Q: The target is the nucleotidyltransferase domain-containing protein from Chloroflexota, with this sequence: MSAAQKQGVSADTLNKIVEKLVALASPSKIILFGSNARGEATPRSDLDILVIERELTTQHAEALRLGRALRHFMLPIDLVVVSETQFNRYRQVPGTVYYNSQKEGRVLYAQ
The starting binder, an antibody Fv, has these chains: VH: QVQLQESGPGLVKPSQTLSLTCTVSAYSITSEGLWNWIRQHPGKGLEWIGYINAGGNIFYNPSLKSRVTISRDTSKNQFSLKLSSVTAADTAVYYCARLGLSSPANSWGQGTTLTVSS VL: DIQMTQSPSSLSASVGDRVTITCRASQNILSYLAWYQQKPGKVPKPLIYSASKLHSGVPSRFSGSGSGTDFTLTISSLQPEDVATYFCHQSFSRPFTFGAGTKLELK

This is the structural model for those sequences.
Amino acid sequence: MSAAQKQGVSADTLNKIVEKLVALASPSKIILFGSNARGEATPRSDLDILVIERELTTQHAEALRLGRALRHFMLPIDLVVVSETQFNRYRQVPGTVYYNSQKEGRVLYAQ
Amino acid sequence: QVQLQESGPGLVKPSQTLSLTCTVSAYSITSEGLWNWIRQHPGKGLEWIGYINAGGNIFYNPSLKSRVTISRDTSKNQFSLKLSSVTAADTAVYYCARLGLSSPANSWGQGTTLTVSS
Amino acid sequence: DIQMTQSPSSLSASVGDRVTITCRASQNILSYLAWYQQKPGKVPKPLIYSASKLHSGVPSRFSGSGSGTDFTLTISSLQPEDVATYFCHQSFSRPFTFGAGTKLELK
């Protein structure tokens, strides 16, 4: 068994992260993306999570607020928070995180 | 352990507004969790009414959305349900509950029976 | 809305029997599925969370399995105190929904 096959984050931990986000925000969808979603994560990889919210007034402030709430997991979480409008606008544009998360992402939660 | 207790009237007349309050102890409703209202009609299954989350966001069952209001009073660590224009079809046991999505968080109040009768 | 279809609606079994109750979701709910036990006049008691994980204090004769759309609650050896109605519950998508219940009786 190689180091590349070790899970960076357990399914139980992902469920706890999702539940925390749903408890503090209004996500319509939460998607795991990046190397963890592709099965290519190493021990040094970030845990890339996209949070899509129906309405979002200040993207940066929301990402900081939710990021602080996830700090106690002690994981390198890369949290991207966007509105449904922004996600829908760019999900068809190759090279964006929105396109890649739609194509390769793993849905953790959907409304 | 998180404890929840419903309070409110047991009898309401048709067309009136049902008002229930859930008092939560041993845990802050703003810290974490989904704070739910659920009802069970006599001899039947359970129906989710809605929740307010720790962040203050509110969601309703679409079947009841036009008549239901959920709110909270964080200073009293309470959340509340109002259901307007009640009919006999609203007769049920009403529960407040903290429910997890995929975690073991699960705490229910004892339930309070609401009867809608003239 | 995600419809949760339980079967059977009722069943009778003897002490010691293996009992299986099924729940089907109308769309993929991953593992966001819980099982509850309810006795007359009592609040629902949680048995299983996350499709297969046992709540604290629940006897090990209870187990859950499945993911996606098809889920099963199993009682490996029925005891008299297991006479109750059993409900499944999905928490994947709002509105959260419950199965109609399975009434379990002793023969």
């Amino acid at each position: 068994m190689s180091a590349a096959q070790k899970q960076g984050v357990s399914a139980d931990t992902l469920n706890k992260i999702v539940e925390k986000l749903v408890a503090l925000a209004s996500p319509s969808k939460i998607i795991l993306f990046g190397s963890n979603a592709r099965g290519e994560a190493t021990p040094r990889s970030d845990l890339d999570i996209l949070v899509i919210e129906r309405e979002l007034t200040t993207q940066h402030a929301e990402a900081l607020r939710l990021g602080r709430a996830l700090r106690h997991f002690m994981l390198p979480i890369d949290l991207v928070v966007v509105s449904e409008t922004q996600f829908n606008r760019y999900r068809q544009v190759p090279g964006t995180v929105y396109y890649n998360s739609q194509k390769e992402g793993r849905v953790l939660y959907a409304q | 352990q998180v404890q929840l207790q419903e309070s409110g009237p047991g009898l309401v007349k048709p067309s009136q507004t049902l008002s229930l309050t859930c008092t939560v102890s041993a845990y802050s409703i703003t810290s974490e969790g989904l704070w739910n209202w659920i009802r069970q009609h006599p001899g039947k299954g359970l129906e989710w009414i809605g929740y307010i989350n720790a962040g203050g966001n509110i969601f309703y069952n679409p079947s009841l959305k036009s008549r239901v209001t959920i709110s909270r009073d964080t200073s009293k660590n309470q959340f509340s349900l109002k259901l307007s224009s009640v009919t006999a079809a609203d007769t049920a046991v009403y529960y407040c509950a903290r429910l997890g999505l995929s975690s073991p968080a699960n705490s229910w109040g004892q339930g309070t029976t609401l009867t809608v009768s003239s | 809305d995600i419809q949760m279809t339980q079967s059977p609606s009722s069943l009778s079994a003897s002490v010691g029997d293996r009992v299986t109750i099924t729940c089907r979701a109308s769309q993929n709910i991953l593992s966001y599925l819980a099982w509850y036990q309810q006795k007359p006049g009592k609040v629902p008691k949680p048995l299983i969370y996350s499709a297969s994980k046992l709540h604290s204090g629940v006897p090990s004769r209870f187990s859950g399995s499945g993911s996606g759309t098809d889920f099963t609650l199993t009682i490996s050896s029925l005891q008299p105190e297991d006479v109750a109605t059993y409900f499944c519950h999905q928490s994947f998508s709002r509105p959260f929904t419950f199965g109609a219940g399975t009434k379990l009786e002793l023969k």
All structures and binding effects discussed here are computed from models, and none has been tested in the lab. The first mutant changes two CDR-H2 residues of the starting design, N53L and N57L in VH (numbered sequentially along each chain). The side chain of Asn53 hydrogen-bonds to the target's backbone at Val22, Ala23 and Ala25 and rests against Ala23; Asn57 hydrogen-bonds to target Ser26. Does this pair of mutations do anything to binding at all?

A: Yes, it is predicted to weaken it greatly. Neither leucine gets a trustworthy placement in the model. Leucine's side chain cannot hydrogen-bond, which probably matters at both positions, though the pair doesn't show which loss costs more. The starting design remains the baseline.

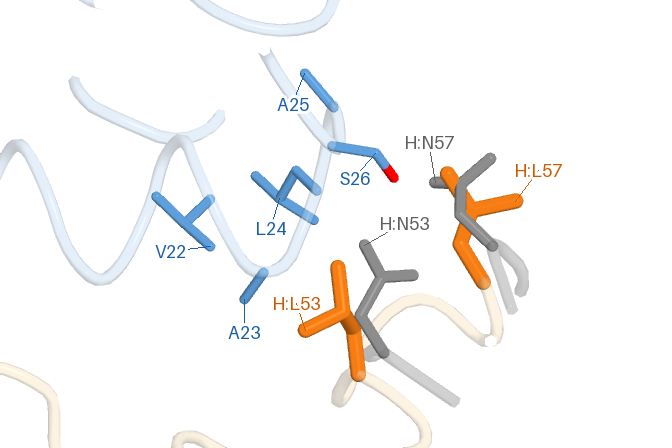
VH N53L and N57L near target residues Val22 to Ser26, with old side chains in gray, new ones in orange and the target in blue. These views use one predicted model apiece and draw its polar contacts as dashes; the text counts only contacts that most of the models share.

Q: Now VH S31D alone, in CDR-H1. Ser31 has no lasting contact with the target. Does binding survive S31D intact?

A: Yes, intact, by prediction. Asp31 comes only loosely near the target's Lys20 and Leu24. Its negative charge could suit Lys20, but so slight a contact fits a neutral result. The baseline is unchanged.

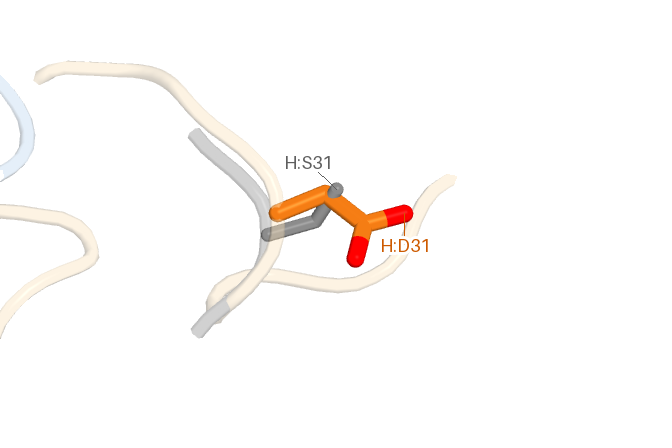
VH S31D, with no target residue close enough to be drawn.

Q: Put S31D on the starting design again, this time with F92I in CDR-L3 of VL. Phe92 lies against the target's Tyr109 and Ala110. Does this double mutant weaken or strengthen the association with the target?

A: It strengthens it, according to the prediction. Ile92 still touches Ala110, and its backbone now hydrogen-bonds to Tyr109. Some contacts made by VH Leu34, VH Phe59 and VL Leu30 disappear, so the contact list alone doesn't explain the gain. Since S31D by itself is neutral, F92I probably matters here, alone or in combination; a smaller apolar side chain evidently suits this spot. Both mutations enter the baseline.

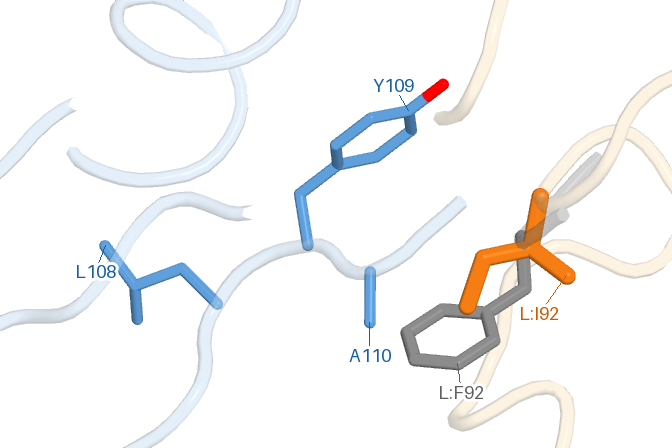
VL F92I beside target residues Leu108, Tyr109 and Ala110.

Q: Next come VH E32L in CDR-H1 and VL Y32A in CDR-L1. Glu32 forms a salt bridge with the target's Lys20. Tyr32 uses its side chain to hydrogen-bond to the backbone of Leu108 and also lies against Tyr109. If these were the only differences from the baseline, would binding remain the same?

A: No, it would be expected to decrease sharply. The model places neither new residue reliably. Leucine has no charge to offer Lys20, and alanine lacks tyrosine's hydroxyl and ring, so either change could plausibly hurt. The baseline stands.

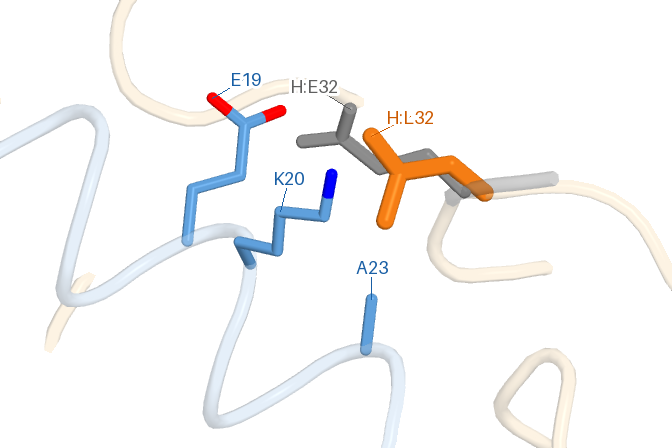
VH E32L near target residues Glu19, Lys20 and Ala23.

Q: VH G33S is a single mutation in CDR-H1, where Gly33 only grazes the target's Ala23. In terms of binding, is it an improvement or a regression over the baseline?

A: An improvement, by prediction. Ser33 itself still only grazes Ala23. Elsewhere, VH Phe59 regains its contact with Ser26, but nothing in the contacts clearly accounts for the gain. As the only change, G33S earns the credit and joins the baseline.

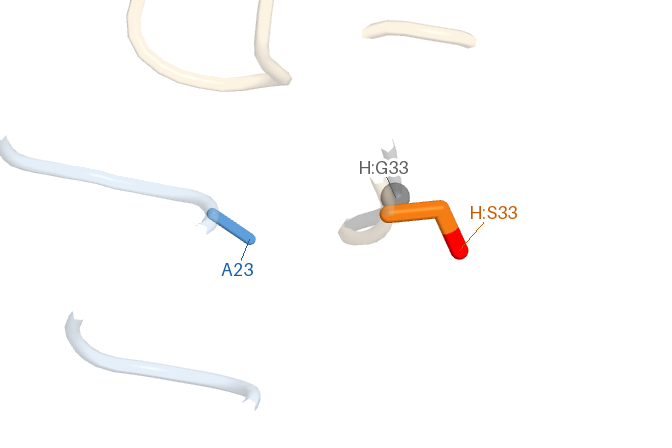
VH G33S beside target residue Ala23.

Q: The next mutant pairs VH L101M in CDR-H3 with VL R94L in CDR-L3. Leu101 bonds through its backbone to the target's Glu19 and nestles among Glu19, Val22 and Tyr109. Arg94 hydrogen-bonds to Gln111 through both backbone and side chain, and lies against it. Do these mutations do anything to binding at all?

A: Yes, they are predicted to weaken it greatly. Met101 keeps the backbone bond and its contacts with Val22 and Tyr109. Leu94 still touches Gln111 but makes neither hydrogen bond. The loss of a polar side chain beside Gln111 may contribute, though the two mutations can't be separated. The baseline doesn't change.

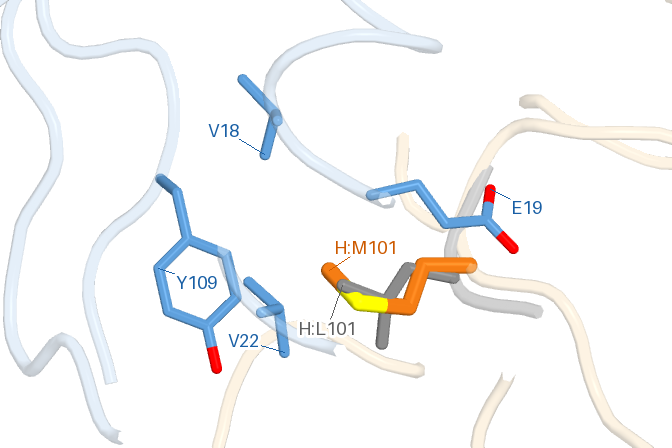
VH L101M among target residues Val18, Glu19, Val22 and Tyr109.

Q: Consider VH N53I in CDR-H2 with VH S102Y in CDR-H3. Asn53 still holds the backbone of Val22, Ala23 and Ala25, while Ser102 touches the target's Asn15 and bonds through its backbone to Glu19. Does binding survive intact?

A: No, the prediction is that it weakens severely, and the model can't settle where either new residue goes. Isoleucine cannot replace asparagine's hydrogen bonds, and tyrosine is far bulkier than serine; either could be at fault. The baseline is kept.

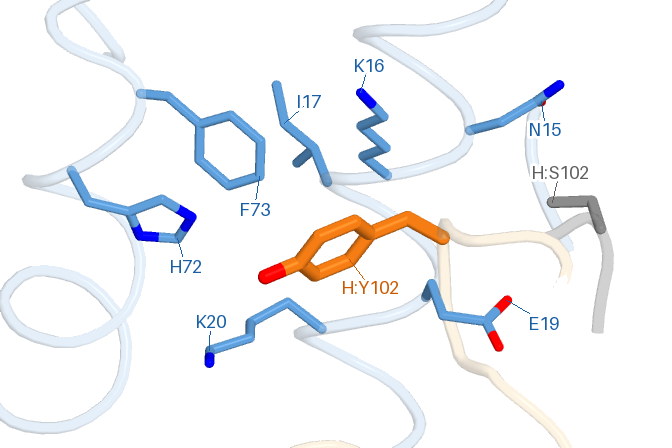
VH S102Y laid onto the baseline's pose, near target residues including Asn15, Glu19, Lys20 and His72.

Q: Now VH E32D and VH S102Q together. In the current baseline Glu32 lies along Lys20, and Ser102 has the Asn15 and Glu19 contacts just described. Does this mutant weaken or strengthen the association with the target?

A: It strengthens it, by prediction. Asp32 forms a salt bridge with Lys20. Gln102 adds a hydrogen bond to Asn15 while keeping serine's contacts. VL Ile92 loses its backbone bond to Tyr109. A well-placed charge and a longer polar side chain are both plausible sources of the gain, but their shares are unknown. Both mutations are carried forward.

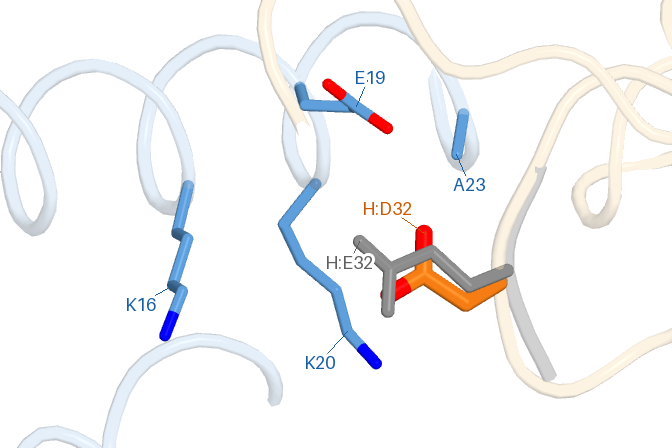
VH E32D near target residues Lys16, Glu19, Lys20 and Ala23.

Q: VH N53P comes with VL Y32T. Asn53 makes its three bonds to the target's backbone, and Tyr32 bonds to the backbone of Leu108 and lies against Tyr109. If these were the only differences from the baseline, would binding remain the same?

A: No, it would be expected to drop steeply, with neither new residue confidently placed. Proline's side chain cannot hydrogen-bond, and threonine has a hydroxyl but no aromatic ring. Again the two effects are entangled. The baseline holds.

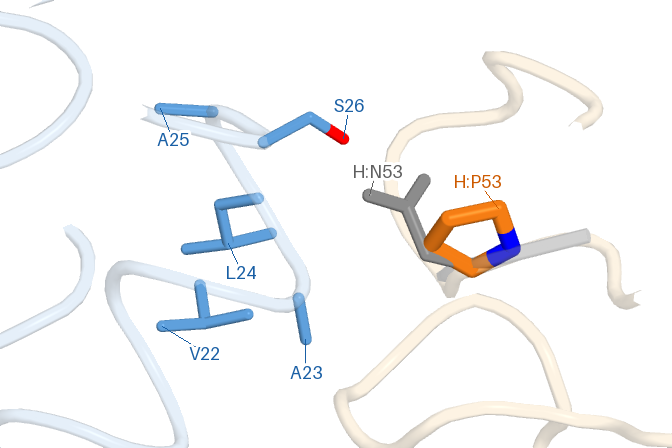
VH N53P near target residues Val22, Ala23, Leu24, Ala25 and Ser26.

Q: What about VH D31H with VH N57S? Asp31 now bonds through its backbone to Lys20, and Asn57 hydrogen-bonds to Ser26. Is this mutant an improvement or a regression over the baseline?

A: Neither; it is predicted to perform on par. His31 keeps only loose proximity to Lys20 and Leu24, while Ser57 retains the hydrogen bond to Ser26. A small polar side chain seems to be enough at position 57. The baseline stays put.

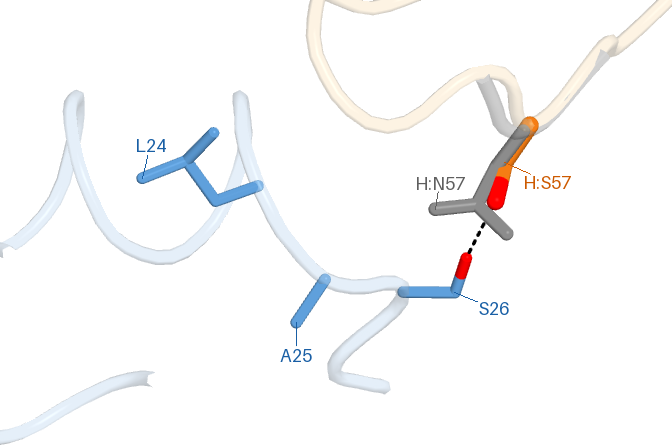
VH N57S beside target residues Leu24, Ala25 and Ser26.

Q: VH D32E and VH S33A are neighbors in CDR-H1. Asp32 has its salt bridge to Lys20, and Ser33 just grazes Ala23. Do these mutations do anything to binding at all?

A: Yes, they are predicted to weaken it. Glu32 keeps the salt bridge and also lies against Lys20, and Ala33 still grazes Ala23. But backbone bonds from VH Asp31 to Lys20, and from Gln102 and Ser103 to Glu19, are lost. Charge alone therefore doesn't appear to be the whole story; glutamate's extra length or alanine's missing hydroxyl may matter. Neither mutation is kept.

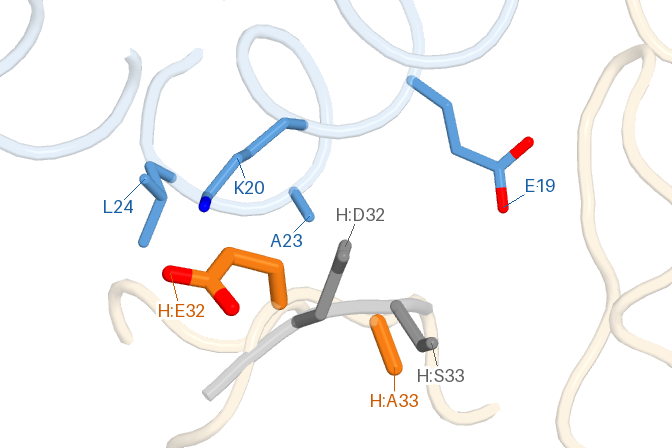
VH D32E and S33A near target residues Glu19, Lys20, Ala23 and Leu24.

Q: VH F59N in CDR-H2 is combined with VH L101T in CDR-H3. Phe59 lies against Ser26; Leu101 has its backbone bond to Glu19 and its contacts with Glu19, Val22 and Tyr109. Does binding survive intact?

A: No, it is predicted to weaken. Asn59 has no lasting contact. Thr101 bonds to Glu19 through both backbone and side chain, but no longer covers Val22 or Tyr109. VL Ile92 gains contacts with Tyr109 and Ala110, evidently without making up the difference. Lost apolar contact is a likely cause, from one position or both. The baseline remains.

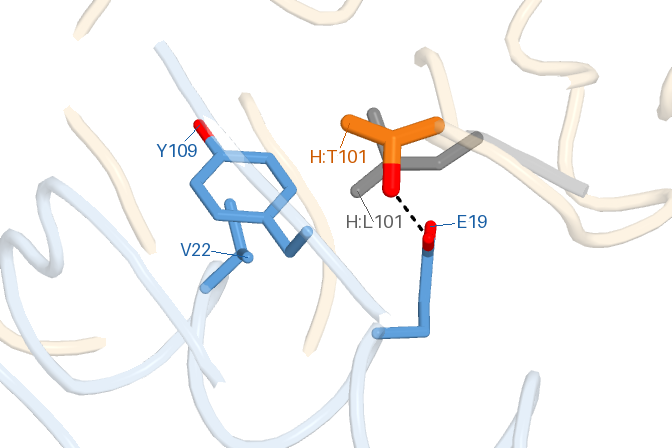
VH L101T beside target residues Glu19, Val22 and Tyr109.

Q: VH D32N and VH L101R alter the Lys20 salt bridge and that same Leu101 cluster. Does this mutant weaken or strengthen the association with the target?

A: It weakens it, and by a wide margin, according to the prediction. The model finds no dependable position for either residue. Asparagine has no negative charge for Lys20, and arginine puts a positive charge where an apolar side chain sat. Both are plausible problems, but they aren't tested apart. The baseline is retained.

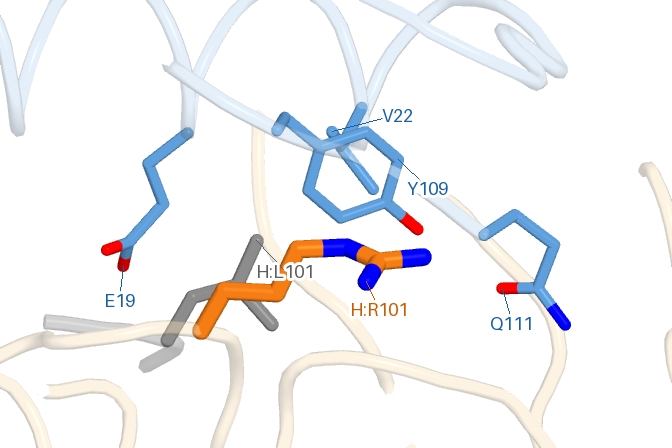
VH L101R laid onto the baseline's pose, near target residues Glu19, Val22, Tyr109 and Gln111.

Q: VH L101V appears with VL S93N in CDR-L3. Leu101 makes the contacts already described, and Ser93 only skims Gln111. If these were the only differences from the baseline, would binding remain the same?

A: Yes, it would be expected to remain about the same. Val101 keeps the backbone bond to Glu19 but loses the side-chain contacts. Asn93 rests against Gln111, and VL Ile92 regains contact with Tyr109. Those new contacts may offset the smaller apolar side chain at 101. The baseline is unaltered.

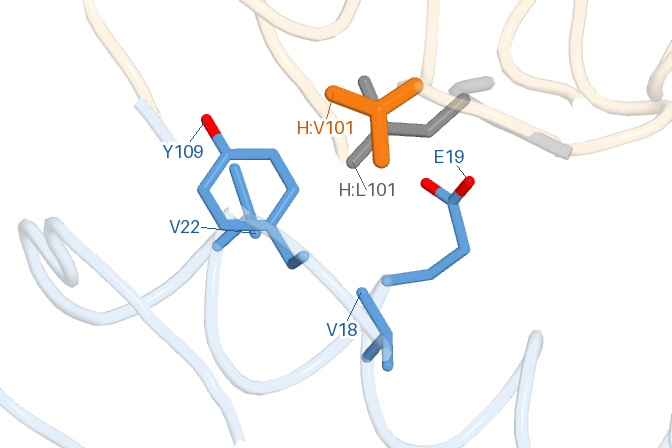
VH L101V near target residues Val18, Glu19, Val22 and Tyr109.

Q: In CDR-H2, VH Y51F joins VH N53T. Tyr51 scarcely reaches Val22, while Asn53 bonds to the backbone of Val22, Ala23 and Ala25. Is this an improvement or a regression over the baseline?

A: A regression, and a large one by prediction. Phe51 has no steady contact. Thr53 still bonds to the backbone of Ala23 and touches that residue, but its bonds to Val22 and Ala25 are gone. The Asp32 salt bridge and a backbone bond between VH Ala54 and Ala23 also vanish. Threonine's smaller polar group may be an incomplete substitute for asparagine's amide. The baseline survives.

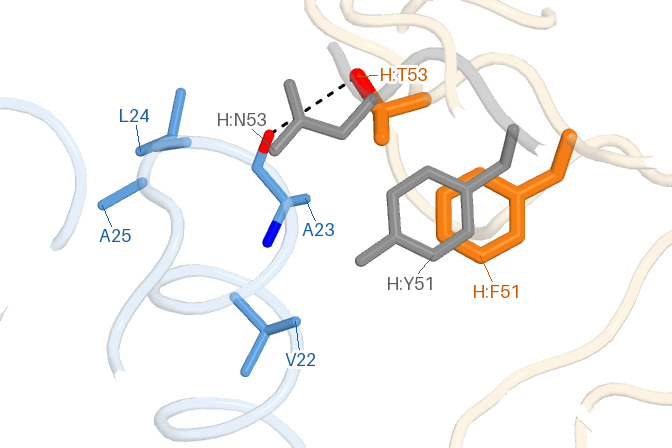
VH N53T and Y51F near target residues Val22, Ala23, Leu24 and Ala25.

Q: VH L34F in CDR-H1 comes with VL R94N. Leu34 lies against Val22; Arg94 has its two kinds of hydrogen bond to Gln111. Do these mutations do anything to binding at all?

A: Not really; the prediction is neutral. Phe34 covers both Val22 and Ala23, while Asn94 hardly meets Gln111. The salt bridge to Lys20 passes from VH Asp32 to Asp31. Extra apolar contact from phenylalanine may balance what Arg94 gave. The baseline doesn't move.

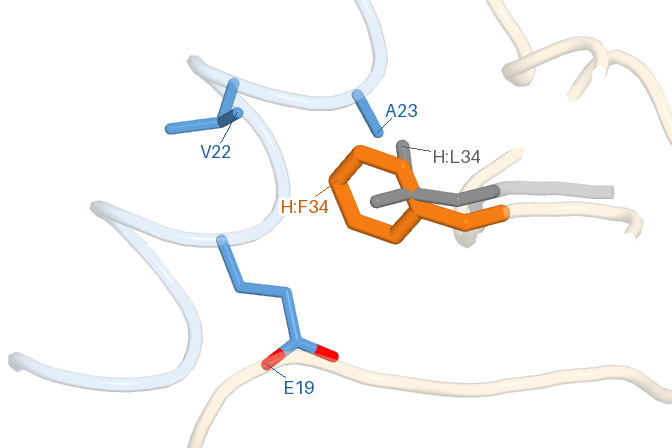
VH L34F beside target residues Glu19, Val22 and Ala23.

Q: VH S103P in CDR-H3 is paired with VL R94L. Ser103 bonds to Glu19 through both backbone and side chain, and Arg94 does the same with Gln111. Does binding survive intact?

A: No, it is predicted to weaken severely. Pro103 touches Glu19 without either hydrogen bond, and Leu94 touches Gln111 in the same limited way. Both replacements have side chains that cannot hydrogen-bond, a likely handicap, though their shares remain unclear. Neither is adopted.

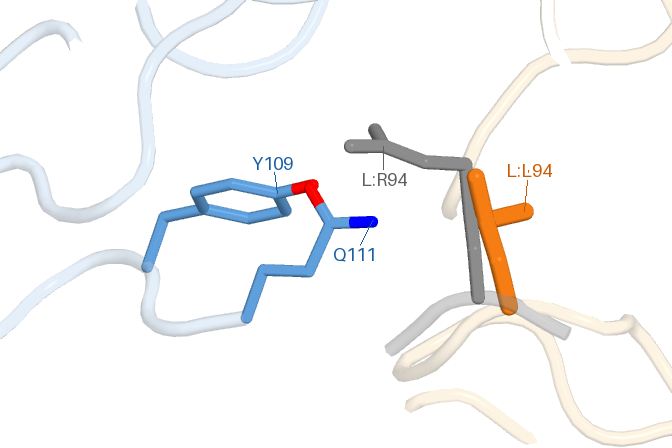
VL R94L beside target residues Tyr109 and Gln111.

Q: Which design does that leave as the best overall?

A: The baseline carrying S31D, E32D, G33S and S102Q in VH and F92I in VL. It is predicted to bind far better than the starting design. Its chains are: VH: QVQLQESGPGLVKPSQTLSLTCTVSAYSITDDSLWNWIRQHPGKGLEWIGYINAGGNIFYNPSLKSRVTISRDTSKNQFSLKLSSVTAADTAVYYCARLGLQSPANSWGQGTTLTVSS VL: DIQMTQSPSSLSASVGDRVTITCRASQNILSYLAWYQQKPGKVPKPLIYSASKLHSGVPSRFSGSGSGTDFTLTISSLQPEDVATYFCHQSISRPFTFGAGTKLELK

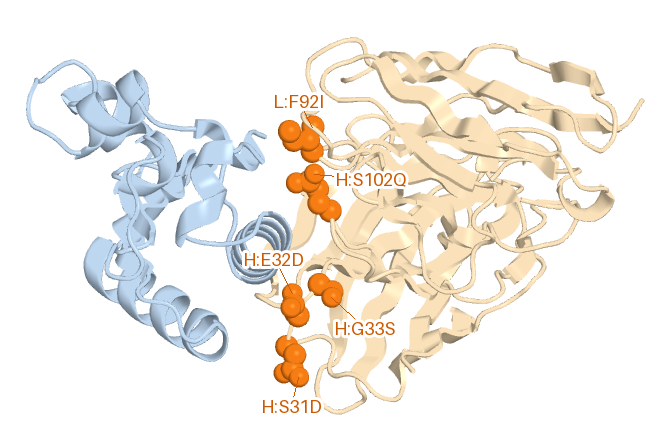
The whole final complex, with the target in pale blue, the binder in pale orange and the side chains that differ from the start as orange spheres.

Q: What does this target want from a binder?

A: The predictions favor polar side chains that reach its backbone, an acid facing Lys20, and modest apolar contacts between them.

In VH, position 53 gives the most consistent signal: keep asparagine. Leucine, isoleucine, proline and threonine all appear in mutants that fall far behind, though always with a second mutation. Position 57 favors a small polar residue, as serine works about as well as asparagine. Position 32 favors an acid, with aspartate apparently ahead of glutamate; avoid leucine and asparagine. Position 31 is tolerant, and serine looks good at 33.

In CDR-H3, position 101 favors a modest aliphatic residue: leucine, or valine in the one pairing tried. Methionine, threonine and arginine appear only in weaker mutants. Glutamine at 102 and serine at 103 suit Asn15 and Glu19, while tyrosine at 102 and proline at 103 look risky. Apolar residues suit 34, where leucine or phenylalanine serves, and probably 59, where phenylalanine meets Ser26.

In VL, keep Tyr32 for Leu108 and Tyr109, and favor isoleucine at 92. At 94, arginine bonds to Gln111; leucine appears in two poor mutants, yet asparagine is tolerated alongside L34F. Lys53 forms a salt bridge with Asp12 and is worth keeping, though no mutant tests it. Because most mutations come in pairs, much of this advice is a lead to check one position at a time.